The target is a beta/gamma crystallin 'Greek key' domain-containing protein from jawed vertebrates: MRIYERPDFGGQMMEFMDDCPSVYDRFRYRDIHSCHVMDGYWIFYEHPNYRGRQYFMRPGEYRRYSDWGGYRSTIGSFRRMRDF

The starting design is a helical minibinder of 94 residues: SEEEEAEAEEAAEEATGVYTPEDIEDFEAAVEAQELIIEFKRTKDPRVLRKVRRALRTMERLIEKRRAKKKFRQARYLKAALANLEDQLERALQ

Predicted structure:
């Protein structure tokens, strides 16, 4: 999965293959404005350590945070689904 | 033994991230409900709201199905997902 600083896959990018308990510690931003899920199913969480609101991410393109139903771009952690 | 082979296959599938049909069914139900809630937030269409409520009832039925088969981890996970989506719908109704 690729996460992006700005909408429409703009700005800084980082690629993840597995869980991220703290987006800020790895990405240096508390926000994800767009993402491309190339493979797997992922869950975004509003806060670090898999807490807060959840957003369910299937493979596809999410050009802005409203595309996954967020009211804001704040994502603190995310997981890759292994067993649901 | 056959039992050892079955356990090894299950572990290998888990290690490679291969999902069972049930895992996919549960996730797809949650994603469908999420997408319908997004549409309702945008349109405020009562017909979309009926689709949202039907999608949430499908998740409830899946939870009961998992519990009936004693798949309590899957049921618990899906119940948490349902609670999260119900909260999102409540906010969208405000």
């Amino acid at each position: 999965m690729r996460i992006y600083e700005r909408p429409d896959f703009g700005g800084q990018m980082m690629e993840f293959m597995d869980d991220c308990p703290s987006v800020y510690d790895r990405f240096r931003y508390r926000d994800i404005h767009s993402c491309h899920v190339m493979d797997g199913y992922w869950i975004f969480y509003e806060h670090p350590n898999y807490r807060g609101r959840q957003y369910f991410m299937r493979p596809g393109e999410y050009r802005r945070y409203s595309d996954w139903g967020g009211y804001r771009s704040t994502i603190g952690s995310f997981r890759r689904m292994r067993d649901f | 033994s056959e039992e050892e082979e079955a356990e090894a296959e299950e572990a290998a599938e888990e290690a490679t991230g291969v999902y069972t049909p049930e895992d996919i069914e549960d996730f797809e139900a949650a994603v469908e409900a999420q997408e319908l809630i997004i549409e309702f937030k945008r349109t405020k269409d009562p017909r979309v709201l009926r689709k949202v409520r039907r999608a949430l009832r499908t998740m409830e039925r899946l939870i009961e199905k998992r519990r009936a088969k004693k798949k309590f981890r899957q049921a618990r996970y899906l119940k948490a997902a349902l609670a999260n989506l119900e909260d999102q719908l409540e906010r969208a109704l405000q």

The site is a sheet surface on the target, centred on the strand from Q54 to M57. Target Y41, M81 and the chain end at D83 and F84 lie to one side, W68, G69 and Y71 to the other, and R53 and R58 add positive charge. The binder covers it mainly with helices 2 and 4. All structures here are computed, and every statement about binding comes from a predicted interface, not a measurement. Each step edits the baseline, the best design so far.

We begin with E35→W in helix 2, replacing a glutamate that forms a salt bridge with target R58. With this edit, the binder is predicted to bind less tightly. The tryptophan rests against target R58 and Y62, but the pose shifts, and binder E28 loses its own bridge to R58. The extra ring surface probably cannot repay the lost charge pairing.

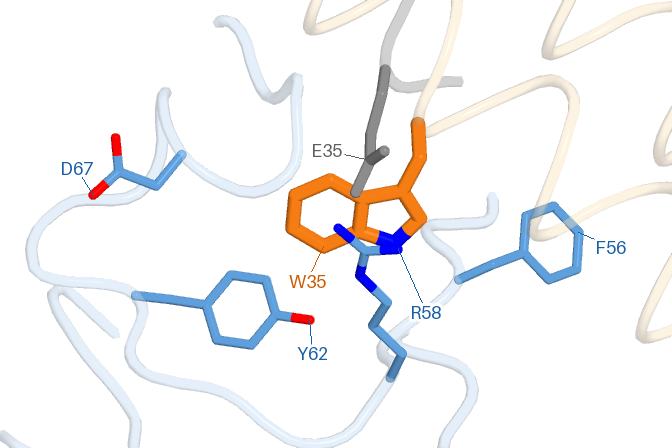
E35→W near target F56, R58, Y62 and D67, with the old side chain gray, the new one orange and target residues blue. Each close-up shows one of several predicted models, with close polar atoms joined by dashes; only those that persist from model to model count as bonds in the text.

The next step combines Y77→A and D87→Q in helix 4, where the tyrosine lies against target F84 and the aspartate pairs with target R53. Under these edits, predicted affinity goes up, and both enter the baseline. Binder A77 still touches target F84, Q87 has no steady partner, and binder F27 and E28 gain contacts with target I43 and Y41, respectively. Removing the ring may let the helices settle better, though neither edit can be credited alone.

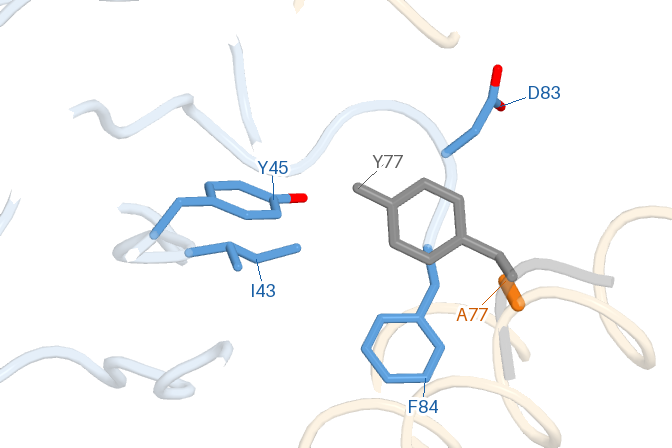
Y77→A with target I43, Y45, D83 and F84.

Q34→I changes a helix 2 glutamine that lies on target F56 and hydrogen-bonds to its backbone. This variant loses a great deal of predicted affinity, and it cannot be placed reliably on the target. Isoleucine has no side-chain amide to offer the strand, which is the likely cost.

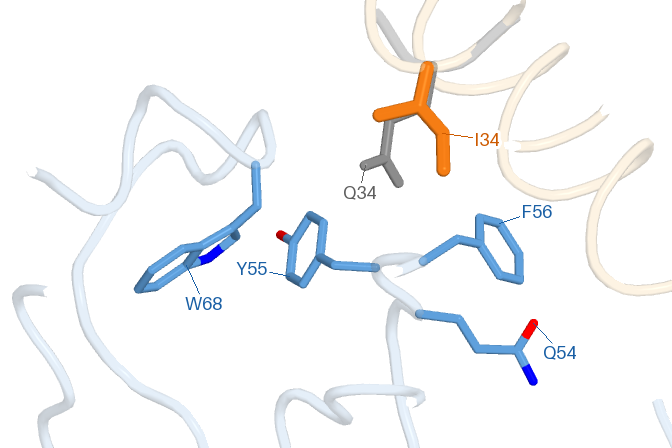
Q34→I, laid onto the earlier pose, with target Q54, Y55, F56 and W68.

L78→T alters a helix 4 leucine in contact with target F84. Relative to the baseline, it weakens the modelled association. Threonine only grazes that phenylalanine, and is presumably too short and polar to cover the ring as leucine does.

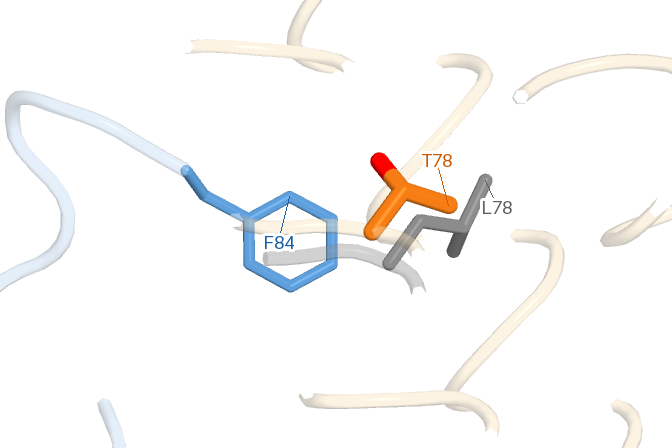
L78→T beside target F84.

Q34→M returns to the glutamine bonded to the backbone of target F56, now with a flexible, unbranched replacement. In the prediction, the binder falls far below the baseline, with no dependable pose. Since methionine has roughly glutamine's reach and also fares badly, the missing hydrogen bond is a better explanation than isoleucine's branched shape.

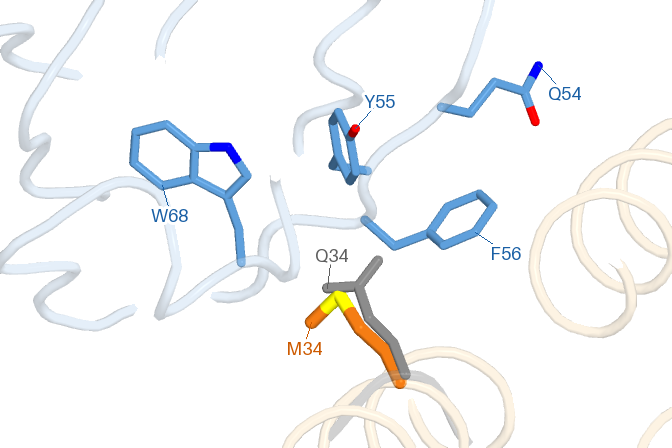
Q34→M, laid onto the earlier pose, with target Q54, Y55, F56 and W68.

A77→L enlarges the helix 4 alanine that touches target F84. The sequence containing it is expected to bind about as tightly, so alanine stays. Leucine reaches target D83 as well as F84, which suggests that there is room for a medium side chain here but little reward for filling it.

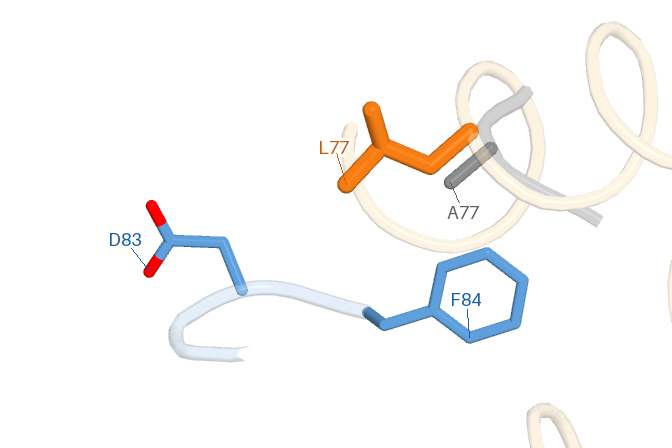
A77→L beside target D83 and F84.

E28→S and L85→F come together. In helix 2, the glutamate hydrogen-bonds to target Y41 and pairs with target R58; in helix 4, the leucine sits on target F56. With both edits, the binder is predicted to hold less tightly. Serine makes no steady contact, and although the phenylalanine still meets target F56, binder N84 loses its bond to the backbone of target Q54. Lost polar contacts, crowding by the ring, or both could be responsible.

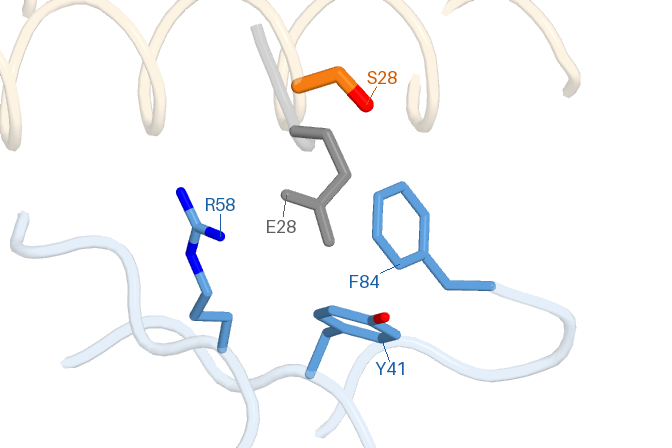
E28→S with target Y41, R58 and F84.

R91→L replaces a helix 4 arginine that leans on target Y71, close to the like charge of target R53. Under this edit, computed affinity holds steady, and the baseline keeps arginine. Leucine preserves the tyrosine contact, while binder E14 picks up target R82. Any repulsion between the arginines seems to cost little.

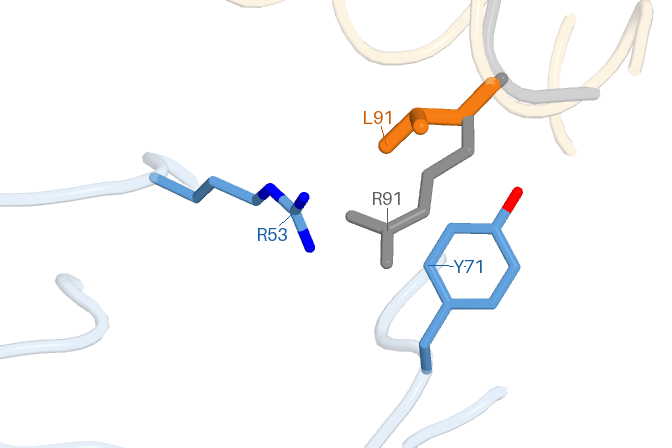
R91→L with target R53 and Y71.

Y19→L edits a binder loop, where tyrosine nestles against target G40, Y41 and M81 and hydrogen-bonds to the backbone of Y41 and M81. The variant keeps its predicted affinity and is not carried forward. Leucine gives up those bonds but lies against target M81 and R82, and binder E14 gains contact with target D83. The new packing may offset the loss.

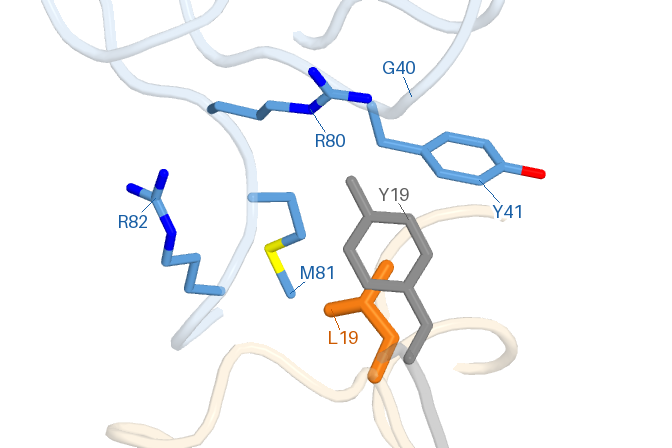
Y19→L with target G40, Y41, R80, M81 and R82.

K41→Y swaps out a helix 2 lysine that hydrogen-bonds to the backbone of target G69. The modelled association is essentially unaltered, and lysine remains. The new ring just brushes target Y71, while binder R42 finds the backbone of target S66, so one peripheral bond may be standing in for another.

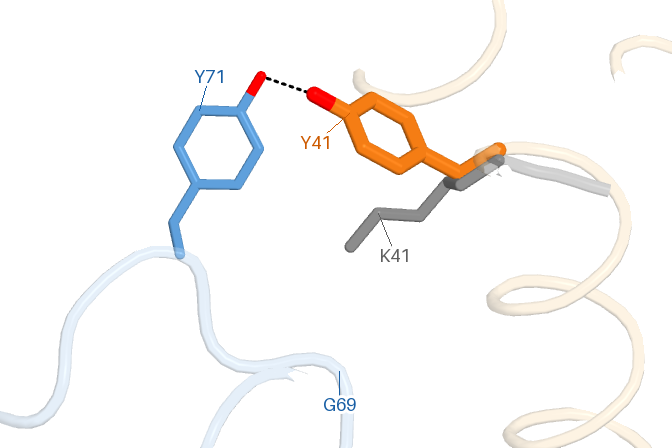
K41→Y with target G69 and Y71.

A15→G trims a helix 1 alanine that has no steady target contact. The binder is predicted to perform like the baseline, which stays as it is. Glycine comes only marginally within reach of target D83, and binder Y19 gains contact with target R82. The methyl group apparently contributes little to the interface.

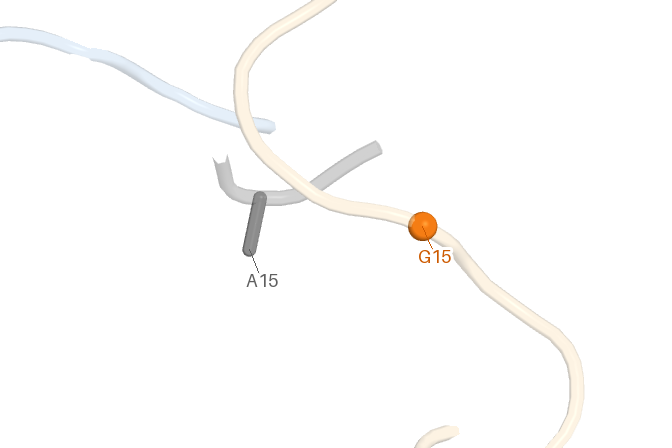
A15→G, with the old binder laid onto the new pose and no target residue close enough to draw.

N84→K changes the helix 4 asparagine that touches target Q54 and hydrogen-bonds to its backbone. This sequence is predicted to bind far more loosely, and no trustworthy pose emerges. Lysine is probably too long to reproduce that bond, and it would bring positive charge near target R53.

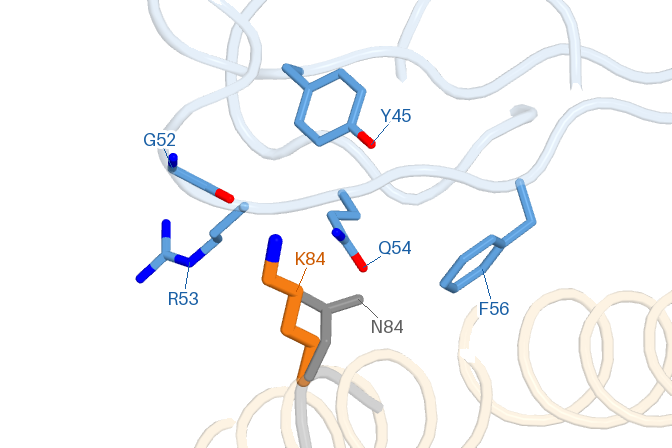
N84→K, laid onto the earlier pose, with target Y45, G52, R53, Q54 and F56.

A15→E puts a charge on helix 1, in place of the same alanine without a steady partner. With it, the modelled binder appears to bind just as tightly, and the edit is not kept. Glutamate finds no lasting contact either. Like the glycine result, this suggests a position outside the working interface.

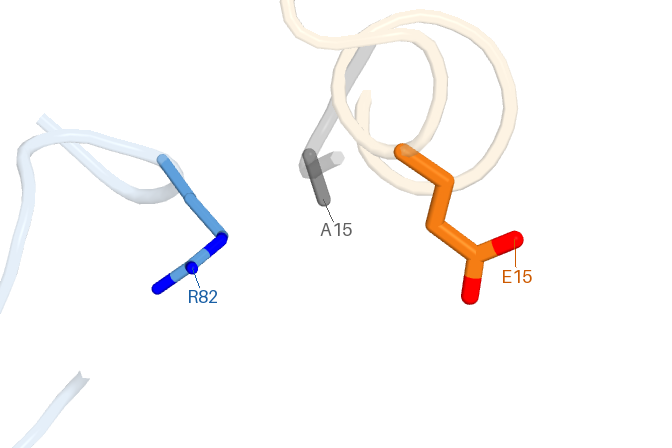
A15→E with target R82.

L85→Y replaces the helix 4 leucine resting on target F56. Under this edit, predicted affinity drops steeply, and the binder's placement becomes uncertain. A larger ring with a hydroxyl probably fits poorly in this nonpolar contact. That would agree with the milder loss when phenylalanine sits here, although that step also changes binder E28.

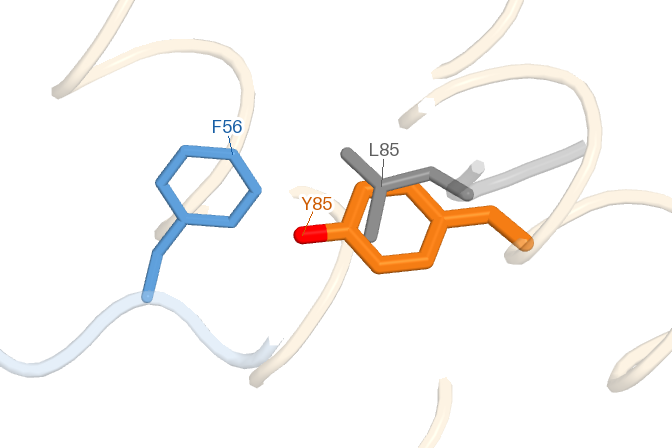
L85→Y beside target F56.

D23→Q neutralises a helix 2 aspartate that only skims target M81, R82 and F84. The variant gains predicted affinity and becomes the baseline. Glutamine lies against target F84 and hydrogen-bonds to its backbone, and binder Q74 now touches that residue too. A longer, neutral amide plausibly suits the target's acidic chain end better than a carboxylate does.

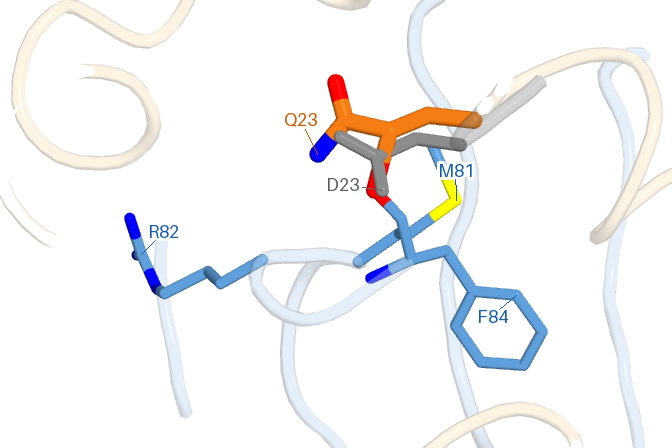
D23→Q with target M81, R82 and F84.

F27→V shrinks a helix 2 phenylalanine that spans target Y41, I43, F56, M57, M81 and F84. Relative to the baseline, the edit weakens the computed association. Valine retains target Y41, M81 and F84 but misses the strand residues, and binder Q23 loses its backbone bond. The ring's reach seems necessary to cover this whole hydrophobic patch.

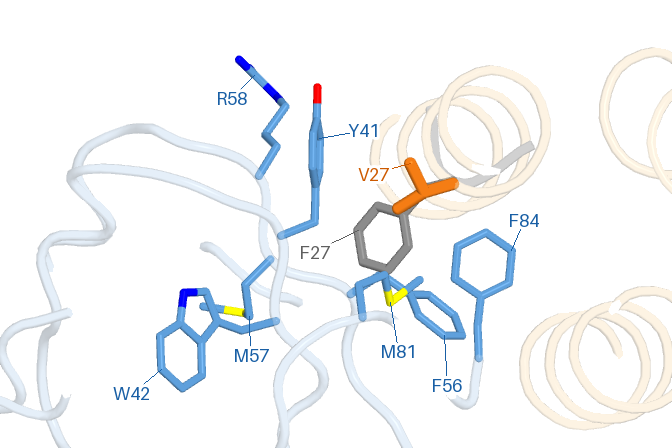
F27→V with target Y41, F56, M57, M81 and F84 among the surrounding residues.

D26→A removes another helix 2 aspartate, this one pressed against target F84. In the prediction, the binder outperforms the baseline, so the edit is carried forward. Alanine hardly reaches target F84, whose backbone now bonds to binder R66 in helix 3 instead of Q23, and binder R73 loses its salt bridge to target D83. The contacts alone do not explain the gain; less negative charge beside the target's acidic end may.

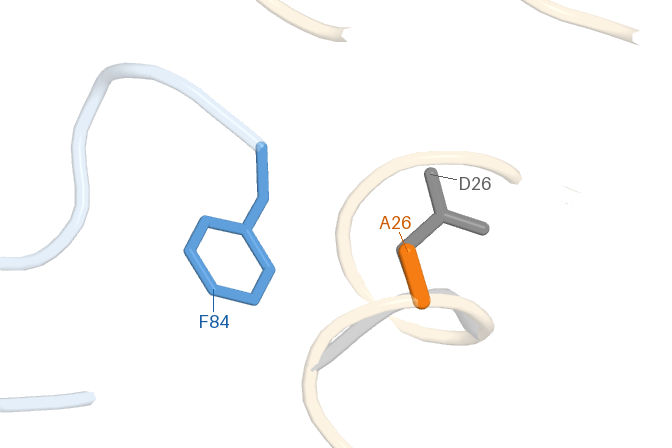
D26→A beside target F84.

A81→N enlarges a helix 4 alanine tucked against target F56 and F84. The sequence containing it is expected to bind much more loosely. Asparagine still touches both rings, but contacts are lost between binder Y19 and target M81, binder I24 and target Y41, and binder F27 and target I43. A larger, polar group here probably props the surfaces apart.

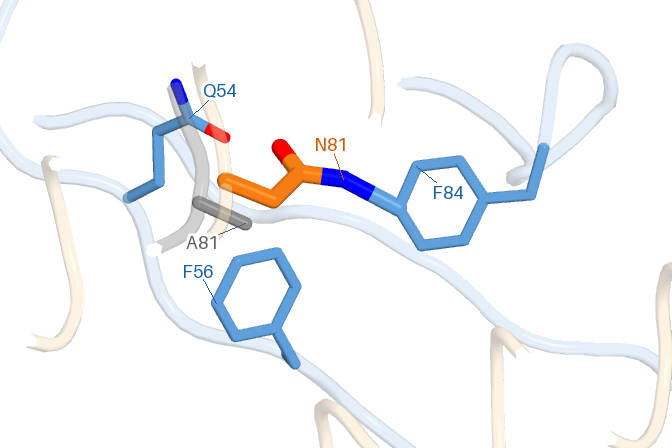
A81→N with target Q54, F56 and F84.

The best design carries D23→Q, D26→A, Y77→A and D87→Q, has a confidently modelled interface, and is predicted to bind far better than the start: SEEEEAEAEEAAEEATGVYTPEQIEAFEAAVEAQELIIEFKRTKDPRVLRKVRRALRTMERLIEKRRAKKKFRQARALKAALANLEQQLERALQ

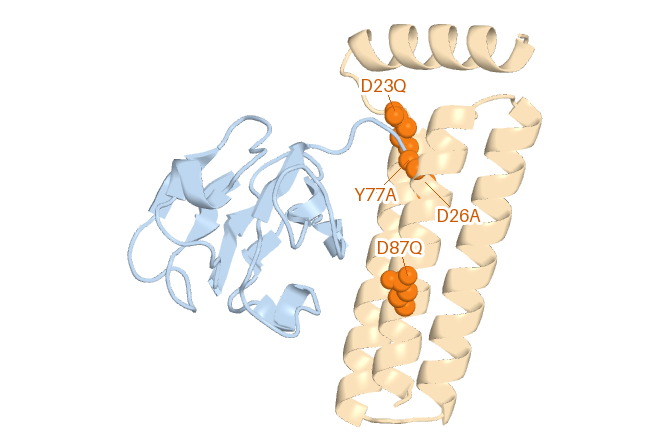
The whole final complex, with the target pale blue, the binder pale orange and side chains that differ from the start as orange spheres.

Against this target, the predictions favor a close hydrophobic fit over target F56 and F84: a large ring at binder position 27, leucines at 78 and 85, and a small alanine at 81. Alongside that core they favor the amides of binder Q34 and N84, which bond to the backbone of target F56 and Q54. Charge preference is local, with glutamates at binder 28 and 35 facing target R58, but neutral residues at 23 and 26 beside the target's acidic end.

Binder positions 15, 19, 41 and 91 tolerate the replacements tried, and 77 takes alanine or leucine about equally. The predictions argue against trading the strand-binding amides for nonpolar or long charged side chains, shrinking 27 or 78, putting tryptophan at 35, or adding polar bulk at 81 or 85.